The target is an acyl carrier protein from Planctomycetota, or possibly one domain of it.

Target sequence: MKNPLVIEQELLEFVSQNADYTGEMDKTVDLIDESILDSLLVTDLALFIESSYGVTLGVGDISPGKMRSVERIAQLVCTKLEKAAKAA

Starting antibody Fv, with heavy (H:) and light (L:) chains each numbered sequentially: VH: QVQLVQSGAEVKKPGSSVKVSCKASGGTFSDYAISWVRQAPGQGLEWMGGIIIEDDSTNYAQKFQGRVTITADESTSTAYMELSSLRSEDTAVYYCARFGGELTGLFSLDVWGQGTMVTVSS VL: QSVLTQPPSVSGAPGQRVTISCTGGNSNSGKNLLVHWYQQLPGAAPKLLIYGNKVRPSGVPDRFSGSQSGTSASLAITGLQADDEADYYCQSLEFRQQAWFFGGGTQLTVL

All structures here are computed, and every effect comes from comparing predicted interfaces rather than from measurement.

The first round substitutes L:F95A in CDR-L3, and predicted binding is far weaker. The phenylalanine packs against target residues I32, L37, V42, I62, S63, P64 and M67, a mostly hydrophobic group. With alanine, the complex cannot be modelled with confidence. The ring probably anchors the interface by filling space that a methyl group cannot, and L:F95 stays.

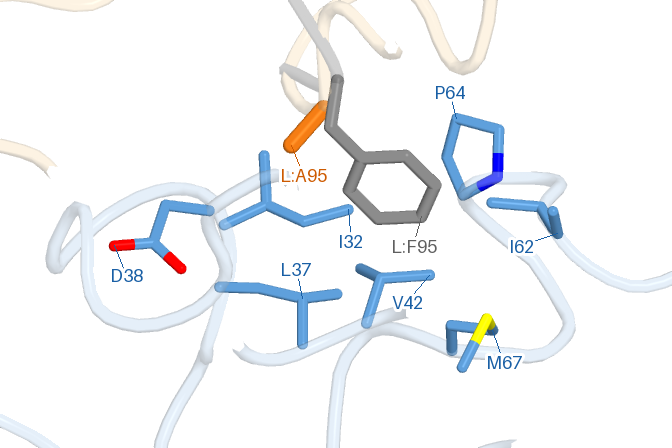
L:F95A with target I32, L37, D38, V42, I62, P64 and M67; the old side chain is gray, the new one orange and the target blue. Dashes in these pictures mark polar contacts in a single prediction; the text counts only contacts that most of the models share.

H:F99P, in CDR-H3, brings a large predicted gain. The phenylalanine only grazes target V59, and proline makes no lasting contact, but things change around it. H:L103 gains packing with L57, H:L106 with G58, and L:L93 forms a backbone hydrogen bond to S39. Meanwhile, hydrogen bonds from L:N32 to D38 and from L:R96 to S35 disappear. Proline restricts the backbone, so it may help by reshaping the loop, though removing the bulky ring could also matter. This design becomes the parent sequence, the one on which further substitutions are made and judged.

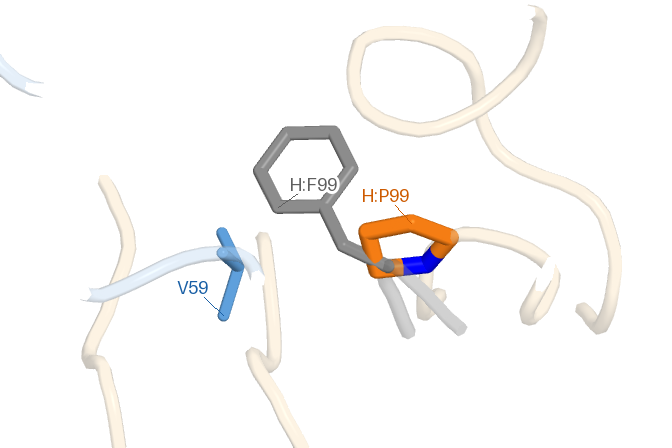
H:F99P with target V59.

With L:L93H in CDR-L3, the design is a better predicted binder. Histidine keeps leucine's backbone hydrogen bond to target S39 and adds another through its side chain. H:F107 shifts its packing from I62 to S39, while H:I52 loses contact with G60 and H:L106 with G58. A polar ring seems to suit the serine better than a hydrocarbon that cannot hydrogen-bond. L:H93 joins H:P99 in the parent sequence.

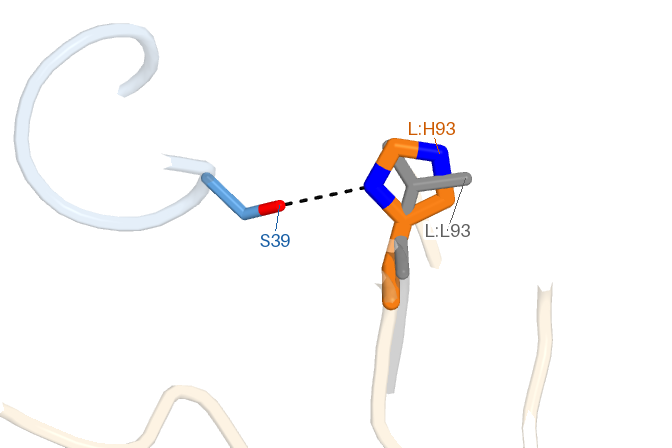
L:L93H with target S39.

H:T104E leaves the prediction about level. This CDR-H3 threonine brushes target T43 and L47, whereas the longer glutamate packs against L47. The closer contact brings no evident benefit, perhaps because a charged group is an indifferent partner for leucine. The parent keeps threonine.

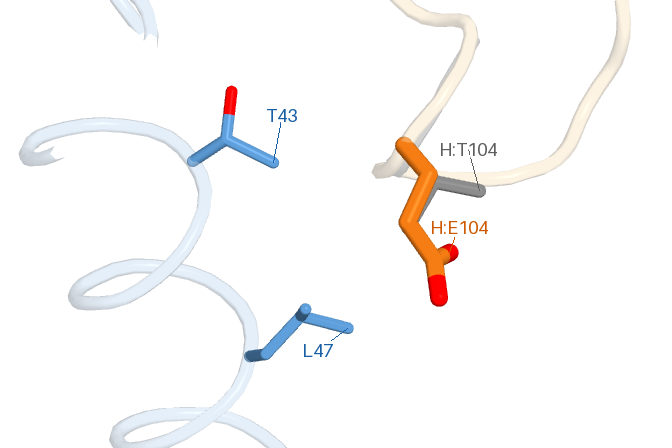
H:T104E with target T43 and L47.

Next comes L:R96A in CDR-L3, with little change in predicted binding. Arginine packs against target I32 and forms a salt bridge with D33, while alanine only skims I32 and P64. The salt bridge looks dispensable, as can happen when water competes for both charges. With nothing gained, the arginine stays.

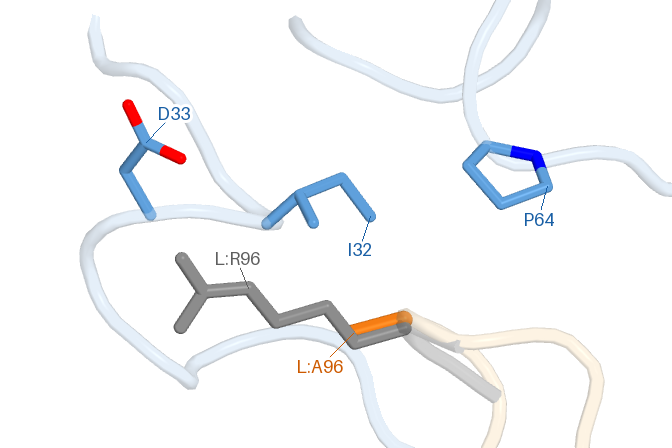
L:R96A with target I32, D33 and P64.

L:H93F comes out far behind in the prediction. The backbone hydrogen bond to target S39 survives, but the side-chain bond is gone. H:F107 moves from S39 back to I62, and H:I52 regains G60, echoing the arrangement with leucine. Histidine beats both nonpolar residues tried here, which suggests that its hydrogen bonding matters and a ring alone is not enough. It is retained.

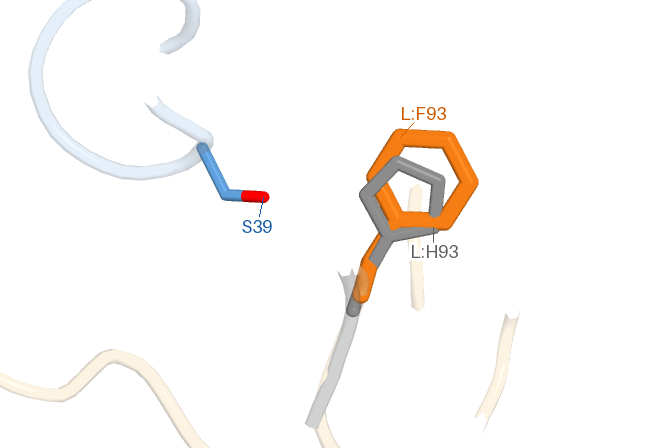
L:H93F with target S39.

The substitution L:Q98E makes no real difference to the prediction. Glutamine and glutamate are similar in shape, and both pack against target P64 from CDR-L3. That contact appears insensitive to the added charge, and the parent is unchanged.

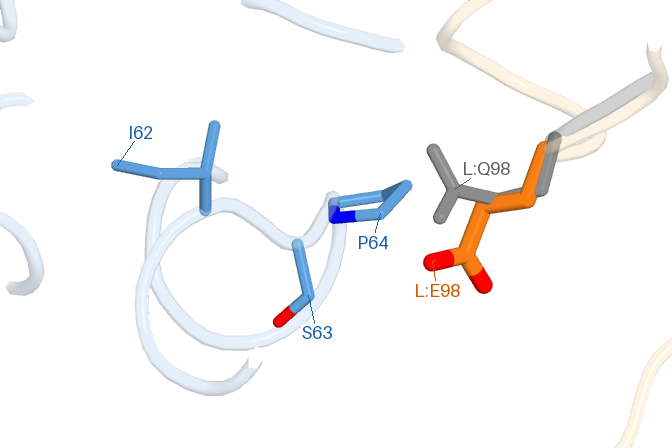
L:Q98E with target I62, S63 and P64.

In CDR-L1, L:N32R is about even with the parent by the score. Both side chains pack against target L40. Although the target is acidic, arginine gains no salt bridge, so the asparagine remains.

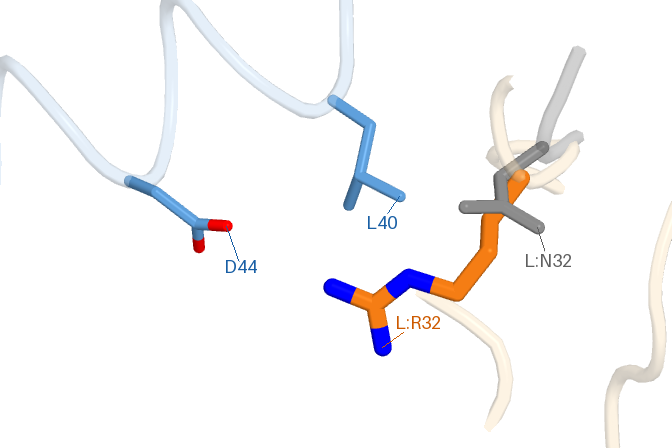
L:N32R with target L40 and D44.

L:N28D, also in CDR-L1, yields neither a predicted gain nor a loss. Asparagine has no stable contact, whereas aspartate makes a backbone hydrogen bond with target S35 and packs against D38. Neighboring L:S29 also packs against and hydrogen-bonds to D38, while L:F95 loses its contact there. Bringing two aspartates together might offset the new interactions, but the contacts do not settle this. The substitution is not kept.

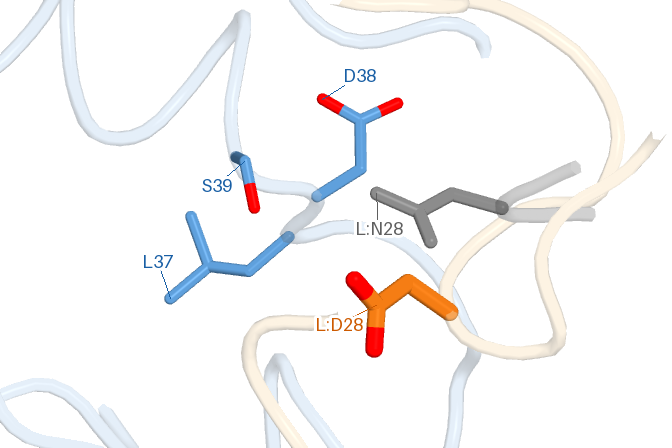
L:N28D with target L37, D38 and S39.

After L:V35A, predicted binding is much the same. Neither residue at this CDR-L1 position holds a contact with the target, and the smaller side chain seems to be tolerated. Valine stays.

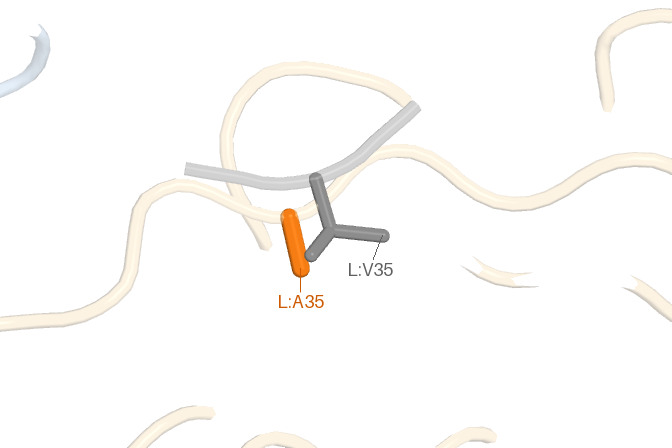
L:V35A, with no target residue close enough to be drawn.

L:E94D is likewise neutral in the prediction. Shortening this acidic CDR-L3 side chain preserves its charge and its glancing contact with target S39. Despite sitting between L:H93 and L:F95, it appears to do little at the interface, and the parent keeps glutamate.

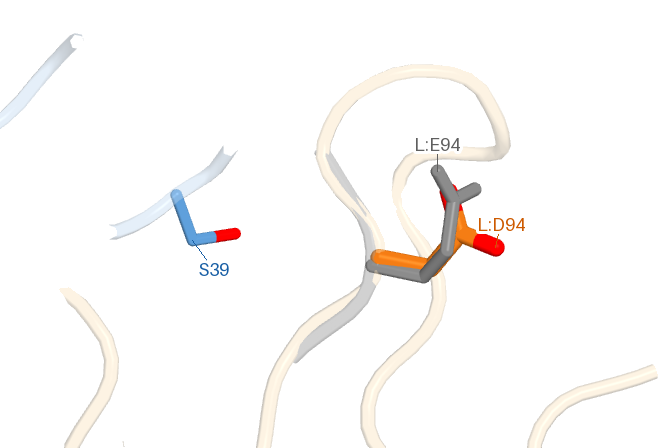
L:E94D with target S39.

Another round tries L:N28R, which ranks alongside the parent in the prediction. Like asparagine, arginine finds no lasting partner on the target, so its positive charge apparently goes unused. It is not carried forward.

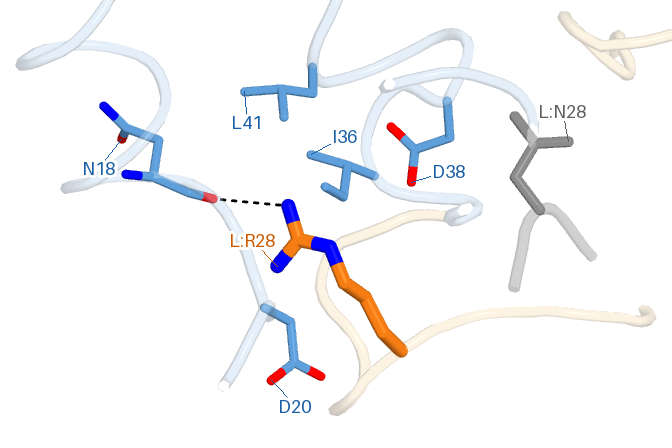
L:N28R with target N18, D20, I36, D38 and L41, with the old binder laid onto the new pose.

L:N28K also leaves predicted binding about where it was. Lysine reaches target S35, which asparagine does not, but only faintly. Neutral, acidic and basic residues all fare alike here, suggesting a peripheral position. Asparagine is retained.

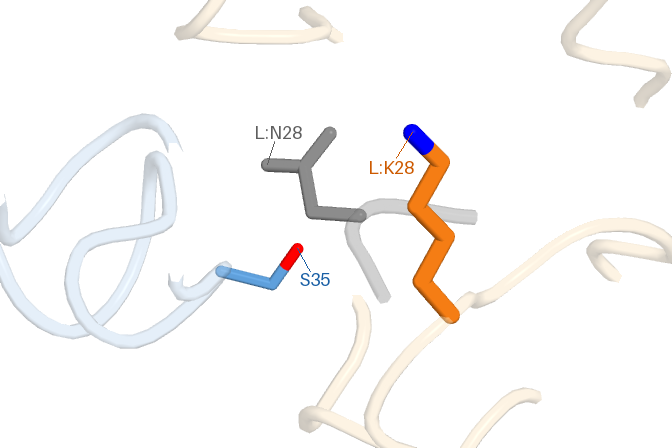
L:N28K with target S35, with the old binder laid onto the new pose.

Back in CDR-H3, H:F107V causes a large predicted loss. Phenylalanine packs against target S39 and V42, while valine reaches neither and only brushes I62. L:F95 also loses D38. New packing of H:I52 with G60, H:T104 with T43 and H:L106 with G58 does not compensate. Valine is hydrophobic too, so the missing quality is probably the ring's reach and broad surface. H:F107 stays.

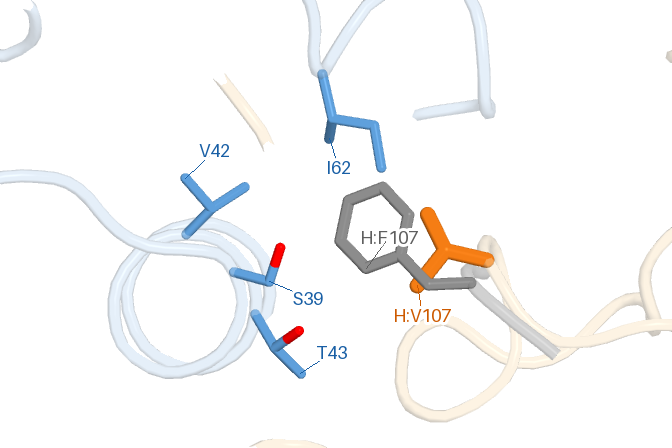
H:F107V with target S39, V42, T43 and I62.

For H:I52L in CDR-H2, the prediction hardly moves. Both isomers pack against target V59, which seems to accept either branching pattern. The parent keeps isoleucine.

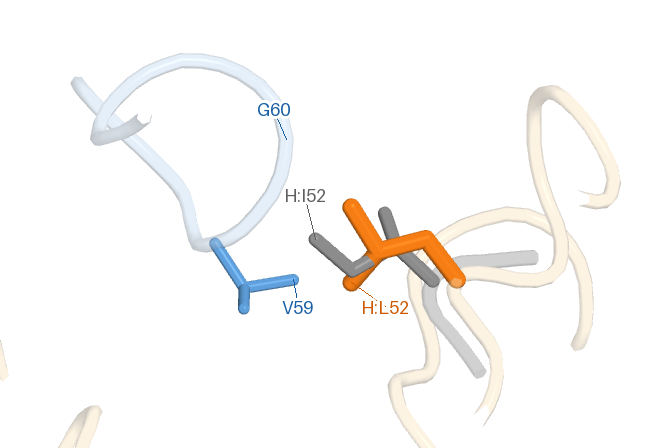
H:I52L with target V59 and G60.

H:L103F, in CDR-H3, is a much poorer predicted binder. Leucine packs against target A46, L47, E50 and L57. Phenylalanine keeps these contacts and adds I62, but L:F95 loses M67. The larger ring may disturb how the antibody sits, though the contacts alone do not explain so large a drop. Leucine is retained.

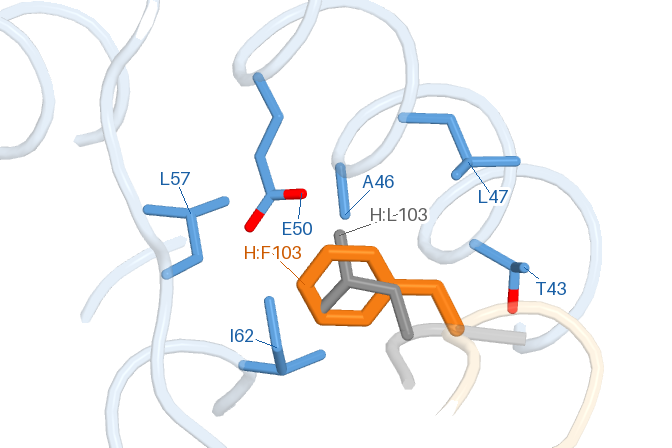
H:L103F with target T43, A46, L47, E50, L57 and I62.

The best design overall carries H:F99P and L:L93H. It comes out far ahead of the start in the prediction, with a confidently modelled interface.

Final sequence: VH: QVQLVQSGAEVKKPGSSVKVSCKASGGTFSDYAISWVRQAPGQGLEWMGGIIIEDDSTNYAQKFQGRVTITADESTSTAYMELSSLRSEDTAVYYCARPGGELTGLFSLDVWGQGTMVTVSS VL: QSVLTQPPSVSGAPGQRVTISCTGGNSNSGKNLLVHWYQQLPGAAPKLLIYGNKVRPSGVPDRFSGSQSGTSASLAITGLQADDEADYYCQSHEFRQQAWFFGGGTQLTVL

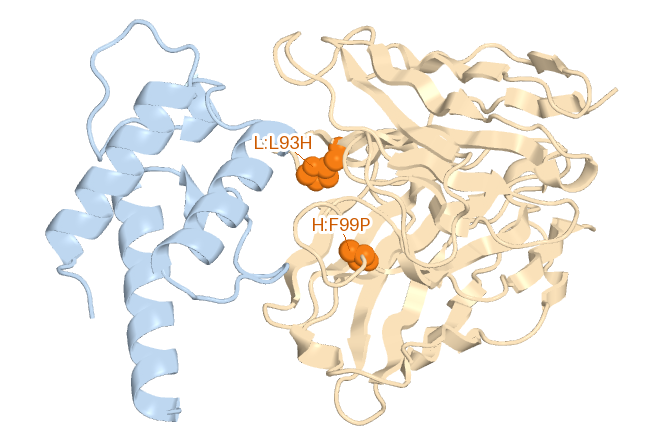
The whole final complex, with the target pale blue, the binder pale orange and side chains that differ from the start as orange spheres.

Against this target, the predictions favor well-fitted hydrophobic side chains around a polar contact with S39. They favor phenylalanine at L:95 for the patch that includes I32, L37, V42, I62, P64 and M67, and another at H:107 against S39 and V42. Histidine at L:93 supplies the side-chain hydrogen bond to S39. Leucine suits H:103 beside A46, L47, E50 and L57, and proline at H:99 appears to help indirectly through the loop. Target V59 takes isoleucine or leucine at H:52. H:A33, H:L106 and L:L34 add further packing, but their importance is untested.

The changes to avoid are shrinking either key phenylalanine, putting a nonpolar residue at L:93, and enlarging H:L103 to an aromatic ring. Adding charges at L:28, L:32, L:98 or H:104 offers no predicted advantage, and the salt bridge from L:R96 to target D33 appears optional.